# Substitutions in a minibinder against a helix-turn-helix transcriptional regulator

The target was a helix-turn-helix transcriptional regulator from Actinomycetes.

Target sequence: MRADPGRDGLALLVEGGLEEIARRAGVGSATLHRHFPTRQALLEAVFKDRVETLCTRAGNLLDEPDPGQALATWLHAVGAHAVGNRVLGASLMRDGAPALGETCHNMITKAGDALLTRAQAADTVRPDITITQLLKLVGAIAPATEQDADGPTEAGLLLAIAINGVHAR

Starting binder sequence: SREEEIEEARRKIRNIQAAIDSGRLDRETKVLKRDIVKVFIRLFEAKGNDDIAAEFAALRDRFEALLA

The two are predicted to dock like this:
């Protein structure tokens, strides 16, 4: 039975063989295999690209006039990323990709720290918190709401409550 | 060779453009093709083929518009 079109695409990448992925993508199996010798290599590249996209968005948000809102907007995107890539991320870590996990964690942390530092300098966010603490909060909320009937809405509300607690007094 | 790789990449780009132009791609296939195109952008940037990477980036932008 067909699932959500967006989830179907992700499910194909996580569960499909390299030949099936090549056929559905409209690239030759030989072409895809030449650049990505294994399904694991392809999945790592897709995951890294999604992390890079998230980090690019953080860079763009540094130009937004409200630093606290920029941080909040980005943290919501991180939460959506964590939910949408939970299975892919777990599969990659299980199959011995610790260097990728560390690299992606460092990328997200550095991008988020830039947003947090700006917000703290503008006195819109309390100075006594770290990006690692905020990322732990986001990482806890996303799976906690995954099973809810309106999980994305609930995750957004919980994150908004937590983010309101970061404002300077 | 480098020249053969560039010619092959442009053939794939034309094939993907034709698939988009057909108007017959379902959403799952659009998502998959976009993800693969985005990976190829990074691949050709890393190889120093900025022209080819830009051609794939145009395909990404088309898919992003279709999926919006």
């Amino acid at each position: 039975m067909r699932a959500d079109p967006g989830r179907d695409g992700l499910a194909l990448l996580v569960e499909g063989g390299l030949e099936e992925i090549a056929r559905r993508a409209g690239v030759g199996s030989a072409t895809l295999h030449r650049h990505f010798p294994t399904r694991q290599a392809l999945l790592e590249a897709v995951f890294k690209d999604r992390v890079e996209t998230l980090c690019t968005r953080a860079g763009n948000l540094l130009d937004e006039p409200d630093p606290g809102q920029a941080l909040a907007t980005w943290l919501h995107a991180v939460g959506a990323h964590a939910v949408g890539n939970r299975v892919l991320g777990a599969s990659l870590m299980r199959d011995g990709a610790p260097a990728l996990g560390e690299t992606c964690h460092n990328m997200i942390t550095k991008a988020g720290d830039a947003l947090l530092t700006r917000a703290q300098a503008a006195d819109t966010v309390r100075p006594d918190i770290t990006i690692t603490q905020l990322l732990k909060l986001v990482g806890a909320i996303a799976p906690a709401t995954e099973q809810d009937a309106d999980g994305p809405t609930e995750a957004g509300l919980l994150l908004a409550i937590a983010i309101n607690g970061v404002h300077a007094r | 060779s480098r020249e053969e790789e560039i010619e092959e990449a442009r053939r794939k780009i034309r094939n993907i453009q034709a698939a988009i132009d057909s108007g017959r791609l379902d959403r799952e296939t659009k998502v998959l093709k976009r993800d693969i195109v985005k990976v190829f952008i990074r691949l050709f940037e890393a190889k120093g083929n900025d022209d080819i990477a830009a051609e794939f980036a145009a395909l990404r932008d088309r898919f992003e518009a279709l999926l919006a």

Every statement about binding rests on a computed assessment of a predicted structure, and nothing was measured.

## 1. I36V

Ile36, on the binder's second helix, packed against target Ala25 and Leu42. When I36V was evaluated, the result was a looser predicted binder than the starting sequence, which remained the working design. Valine touched target Ala25 and Val27 but no longer reached Leu42, while binder Asp35 and Phe40 lost their contacts with target Leu13 and His35, respectively. The longer isoleucine probably filled this hydrophobic patch better.

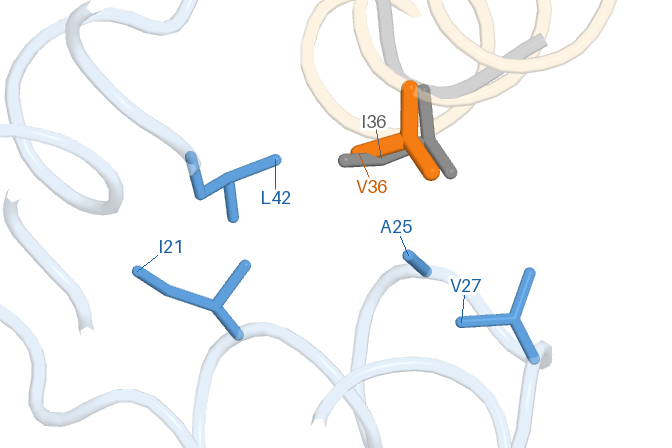
I36V beside target Ile21, Ala25, Val27 and Leu42, with the old side chain gray, the new one orange and target residues blue. Throughout, dashed lines are the polar contacts of just the one model drawn; the text goes by what most predictions agree on, which may be fewer bonds.

## 2. K38R

Binder Lys38 formed a salt bridge with target Asp49 and a hydrogen bond to Thr53. The predicted affinity of the K38R variant came out about even with that of the working design, and the substitution was not kept. Arginine made the same interactions, suggesting that either long, positive side chain could serve.

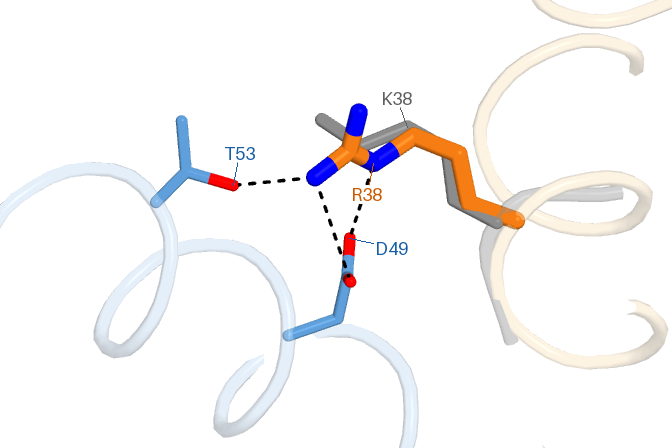
K38R beside target Asp49 and Thr53.

## 3. L32F

Binder Leu32 sat among target Leu12, Leu13, Arg24 and Ala25. Modelled binding strength for the L32F variant seemed far lower than for the working design. The binder could no longer be placed reliably on the target, perhaps because a rigid aromatic ring was too bulky for a pocket that accommodated leucine.

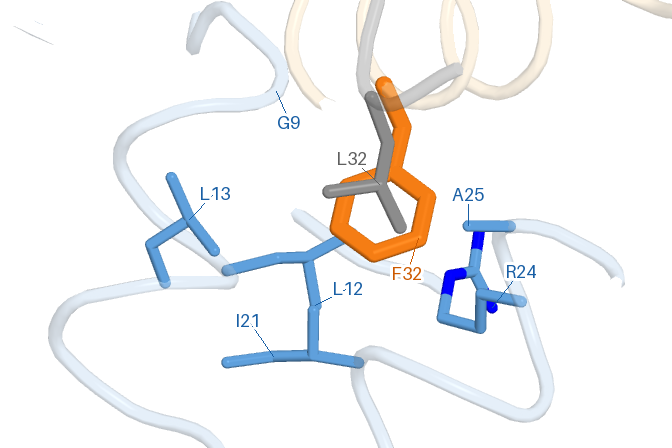
L32F among target Leu12, Leu13, Ile21, Arg24 and Ala25.

## 4. V39T

Binder Val39 rested against target Phe36, Ala45 and Val46. Introducing V39T lowered predicted binding, and the arrangement of the complex became uncertain. Threonine has nearly the shape of valine but exchanges a methyl group for a hydroxyl, so the likely cost was burying a polar group in nonpolar surroundings.

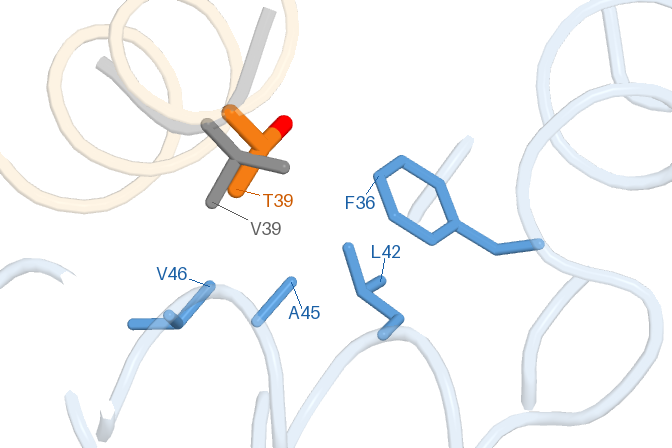
V39T beside target Phe36, Leu42, Ala45 and Val46.

## 5. E28T

Glu28, early in the binder's second helix, only grazed target Gly9 and Leu12. Judged against the working design, E28T conferred diminished binding in the prediction. No dependable model of the complex emerged, and the glutamate's faint contacts did not explain the loss.

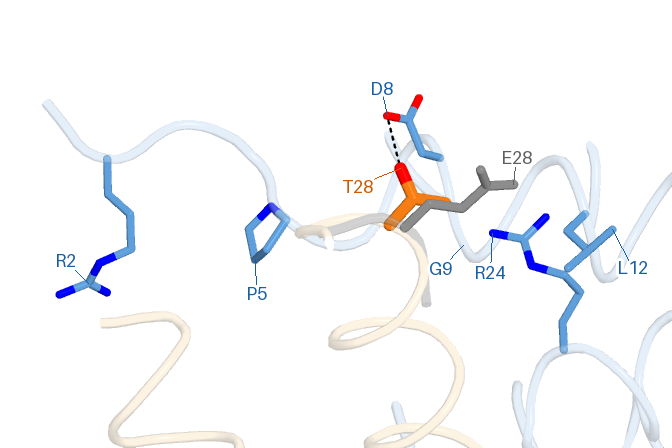
E28T near target Arg2, Gly9, Leu12 and Arg24.

## 6. E8T and L43H

Glu8, on the binder's first helix, made a hydrogen bond to target Thr31 and a salt bridge with target Arg34, while binder Leu43 leaned on target His35. E8T and L43H were evaluated together, and the resulting binder was predicted to be far looser than the working design. Its position on the target was unresolved. Losing the charge pair or adding polarity at position 43 could have been responsible, but the effects could not be separated.

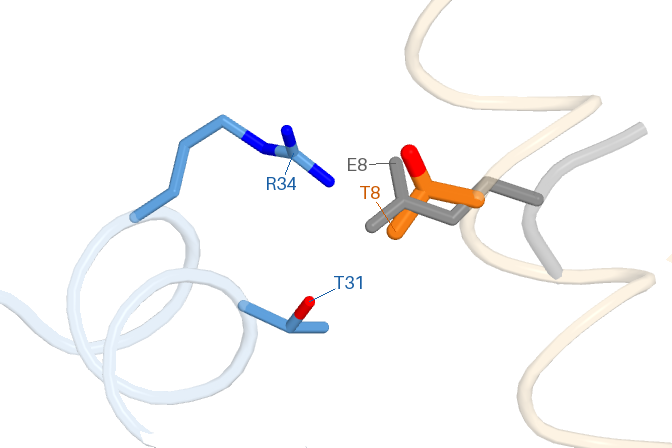
E8T beside target Thr31 and Arg34.

## 7. D26N

Asp26 lay in a binder loop and had no persistent contact with the target. Set against the working design, the computed affinity of the D26N variant came out roughly even, and aspartate was retained. Asparagine found no lasting partner either, so the charge here appeared to matter little.

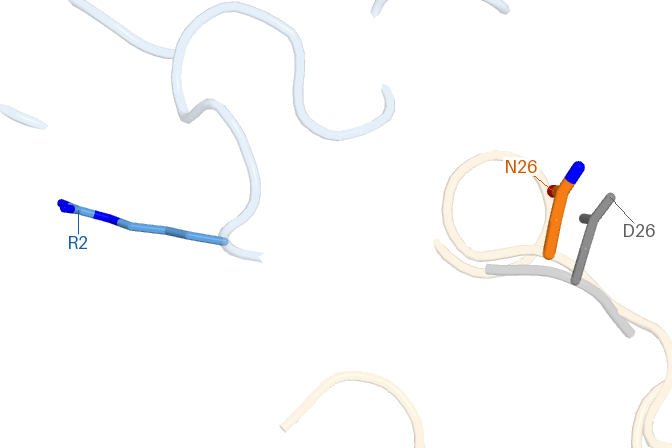
D26N with target Arg2.

## 8. E28V and I36Q

This step combined E28V, where the binder's glutamate brushed target Gly9 and Leu12, with I36Q, where its isoleucine met target Ala25 and Leu42. Predicted binding strength seemed much lower than for the working design, and no trustworthy complex was obtained. A polar amide would plausibly sit poorly in the hydrophobic patch, although both positions had already proved sensitive and neither substitution could be singled out.

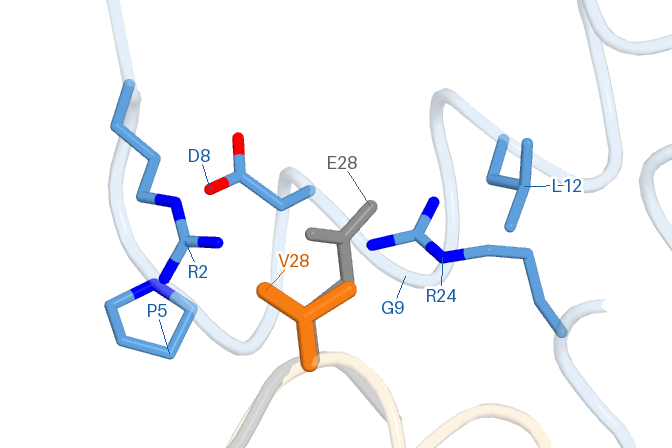
E28V, with the variant laid onto the earlier design's pose, near target Arg2, Gly9, Leu12 and Arg24.

## 9. E8Y and K12L

On the binder's first helix, Glu8 engaged target Thr31 and Arg34, and Lys12 lightly touched target Gly28 and Thr31. Introducing E8Y with K12L sharply lowered predicted binding and left the binder without a well-defined placement. As in step 6, the salt bridge from Glu8 was removed, which suggested a shared cause, but each time a second substitution clouded the inference.

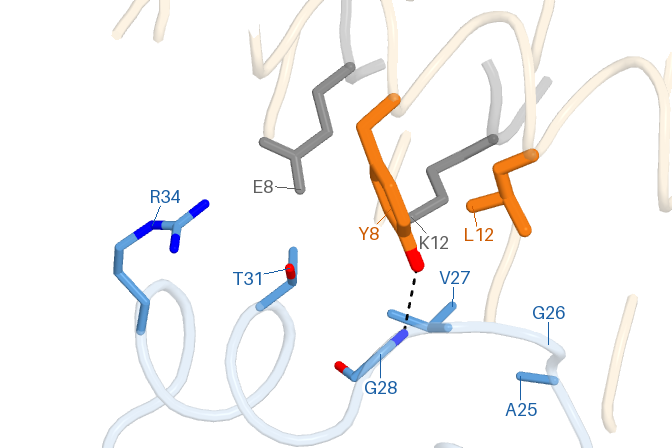
E8Y and K12L near target Val27, Gly28, Thr31 and Arg34.

## 10. V39F

V39F placed an aromatic ring where the binder's valine met target Phe36, Ala45 and Val46. Judged against the working design, it conferred greatly diminished binding in the model. No new contacts could be assigned with confidence. Hydrophobicity alone was apparently insufficient, and the ring probably exceeded the available space.

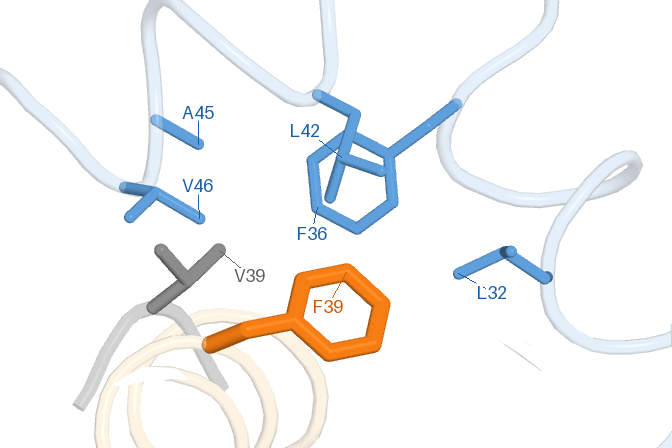
V39F among target Leu32, Phe36, Leu42, Ala45 and Val46.

## 11. V39Y

V39Y presented a hydroxyl-bearing ring to the same target cluster of Phe36, Ala45 and Val46. On evaluation, the variant was a far looser predicted binder than the working design, again with no settled position on the target. Tyrosine presumably combined the bulk of phenylalanine with the polarity suspected of hindering threonine.

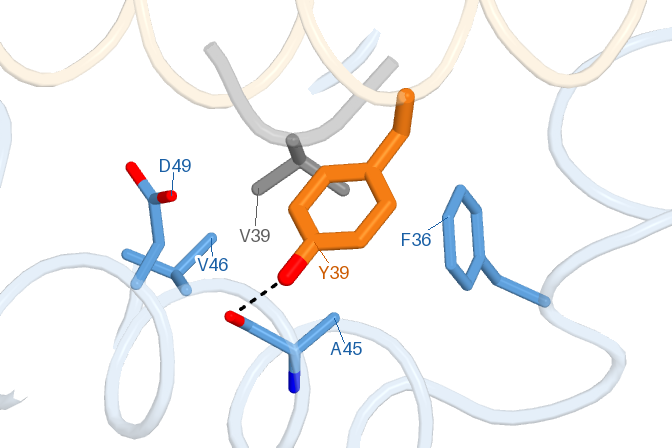
V39Y beside target Phe36, Ala45, Val46 and Asp49.

## 12. K38R and L43V

Binder Lys38 engaged target Asp49 and Thr53, and binder Leu43 lay against target His35. The predicted affinity of the variant carrying K38R and L43V came out ahead, and it became the working design. Arg38 preserved the lysine's interactions, while Val43 contacted target Phe36 as well as His35. Because K38R alone had been neutral, the gain probably came from a snugger fit of valine against these rings, though the two substitutions may have cooperated.

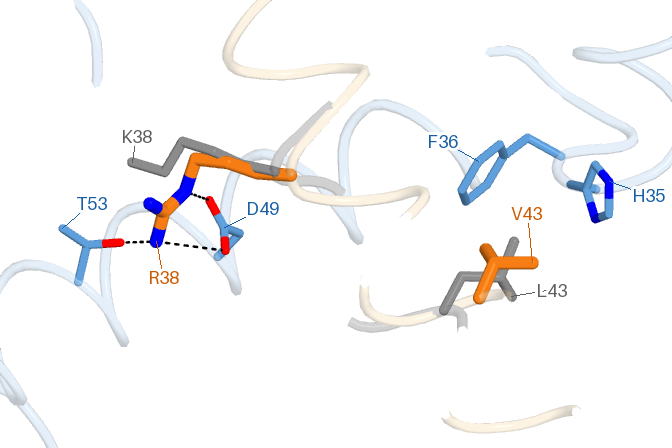
K38R and L43V with target His35, Phe36, Asp49 and Thr53.

## 13. I16L and F44L

Binder Ile16 skimmed target Ala25, Gly26 and Val27, and binder Phe44 just reached target His35. With I16L and F44L, modelled binding strength seemed level with the working design, and neither was carried forward. Leu16 stayed marginal and Leu44 had no stable contact. Binder Lys12 and Arg42 gained packing against target Thr31 and Asp49, respectively, without evident benefit. Both substituted positions appeared peripheral.

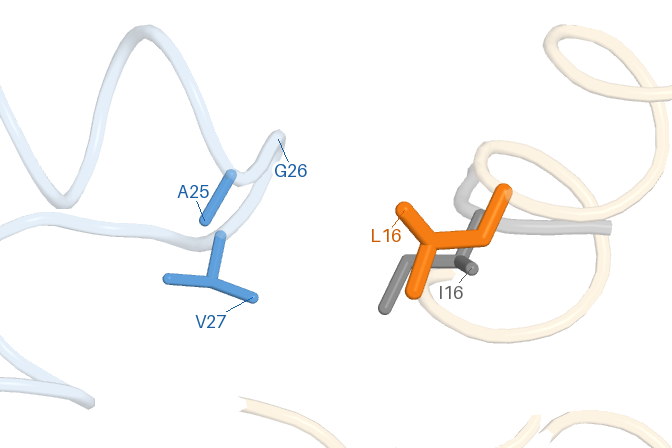
I16L near target Ala25, Gly26 and Val27.

## 14. F44Y

F44Y added a hydroxyl to the binder ring that grazed target His35. Introducing it left predicted binding essentially intact, and the working design was unchanged. Tyrosine touched the histidine just as lightly, consistent with a tolerant position at the rim of the interface.

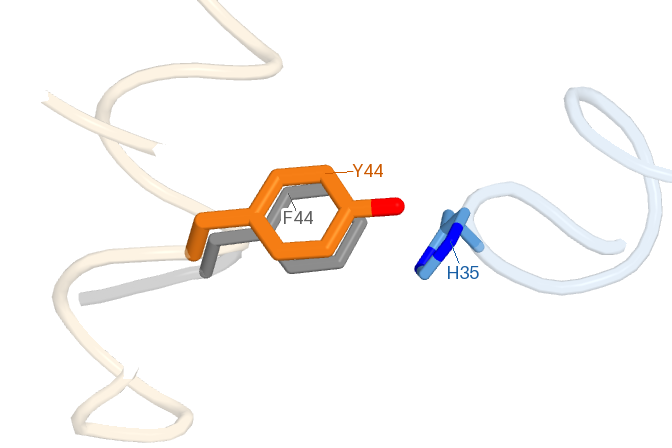
F44Y beside target His35.

## 15. F40L

In the working design, binder Phe40 packed against target Leu32 and His35. Judged against that design, F40L conferred improved predicted binding and was adopted. Leucine made only glancing contact with target Val27, His35 and Phe36, so the contacts did not account for the gain. One possibility was that a smaller side chain let the helix settle more comfortably.

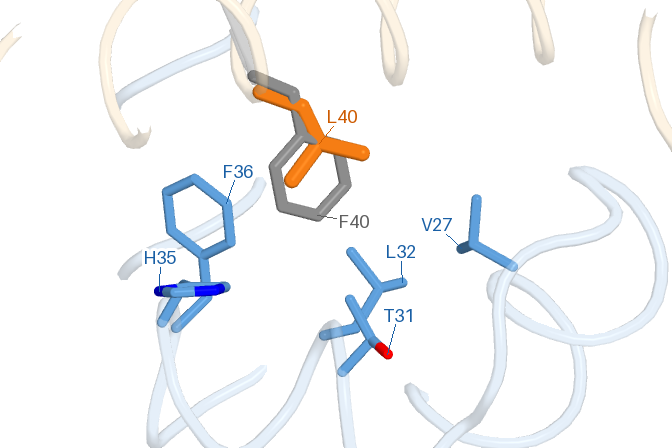
F40L among target Val27, Thr31, Leu32, His35 and Phe36.

## 16. K12D

Binder Lys12 now rested on target Val27. The charge reversal K12D was evaluated, and the result was a tighter predicted binder, which became the working design. Aspartate kept that contact and added hydrogen bonds to target Thr31 and the backbone of Gly28. Binder Glu8 lost its bond to target Thr31, but binder Asn15 gained one to the backbone of target Gly26, and binder Glu5 and Leu40 met target His35 and Thr31, respectively. A short hydrogen-bond acceptor probably suited this junction of loop and helix better than lysine, whose side chain can only donate.

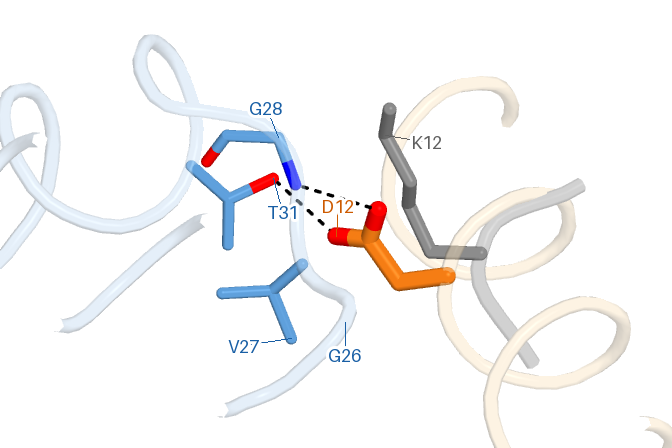
K12D beside target Gly26, Val27, Gly28 and Thr31.

## 17. K33A and V39P

Binder Lys33 hydrogen-bonded to the backbone of target Arg24 and Ala25, and binder Val39 sat against target Phe36, Ala45 and Val46. With K33A and V39P, computed affinity came out far behind that of the working design. Ala33 still touched target Ala25 but lacked the hydrogen bonds, and Pro39 lost target Val46. Binder Asp12 and Asn15 also lost their contacts with target Val27 and Gly26, respectively, although binder Leu40 and Phe44 gained some packing. Proline may have distorted the helix, but its effect was not isolated from that of K33A.

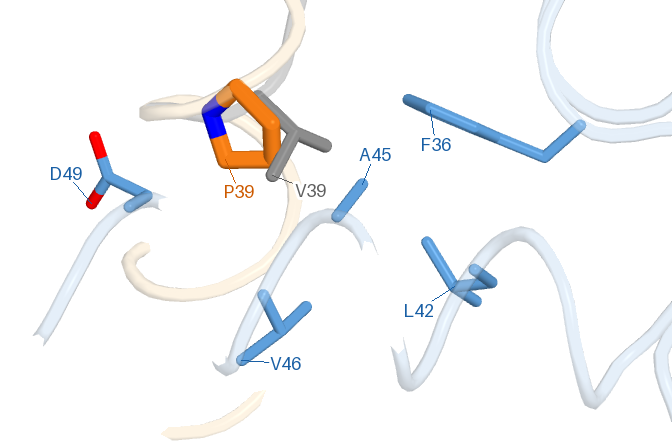
V39P among target Phe36, Leu42, Ala45, Val46 and Asp49.

## The final design and the target's preferences

The best design was that of step 16, carrying K12D, K38R, F40L and L43V. It was predicted to bind far better than the starting sequence, and its interface was modelled with confidence.

Final binder sequence: SREEEIEEARRDIRNIQAAIDSGRLDRETKVLKRDIVRVLIRVFEAKGNDDIAAEFAALRDRFEALLA

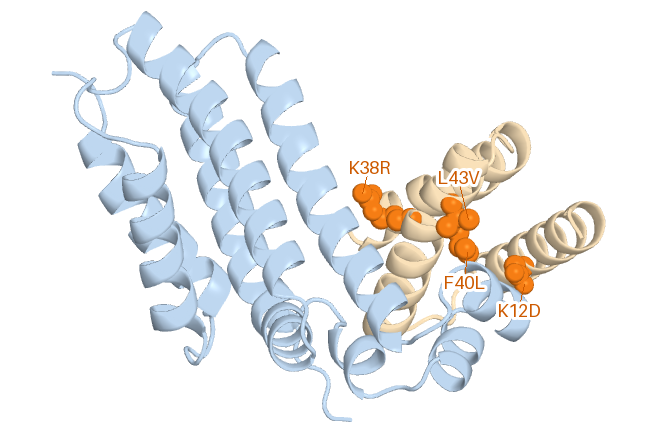
The final complex, with the target pale blue, the binder pale orange and side chains that differ from the start as orange spheres.

The predictions favored closely fitted aliphatic side chains along the binder's second helix: leucine at 32, isoleucine at 36 and valine at 39. Near target His35 and Phe36 they preferred modest size, with leucine at binder position 40 and probably valine at 43.

Around this core, they favored lysine or arginine at binder position 38, facing target Asp49, and aspartate at 12, facing target Gly28 and Thr31. Binder Glu28 outperformed threonine for unclear reasons, and binder Glu8 and Lys33 seemed worth keeping, although neither was changed alone. Salt bridges from binder Asp35 to target Arg50, and from binder Arg42 to target Asp49 and Glu52, persisted but went untested. Binder positions 16, 26 and 44 tolerated the conservative changes tried.

The predictions argued against aromatic rings at binder positions 32 and 39, a shorter side chain at 36 and a hydroxyl at 39. On the weaker evidence of paired substitutions, they also disfavored polar residues at 36 and 43 and proline within the second helix.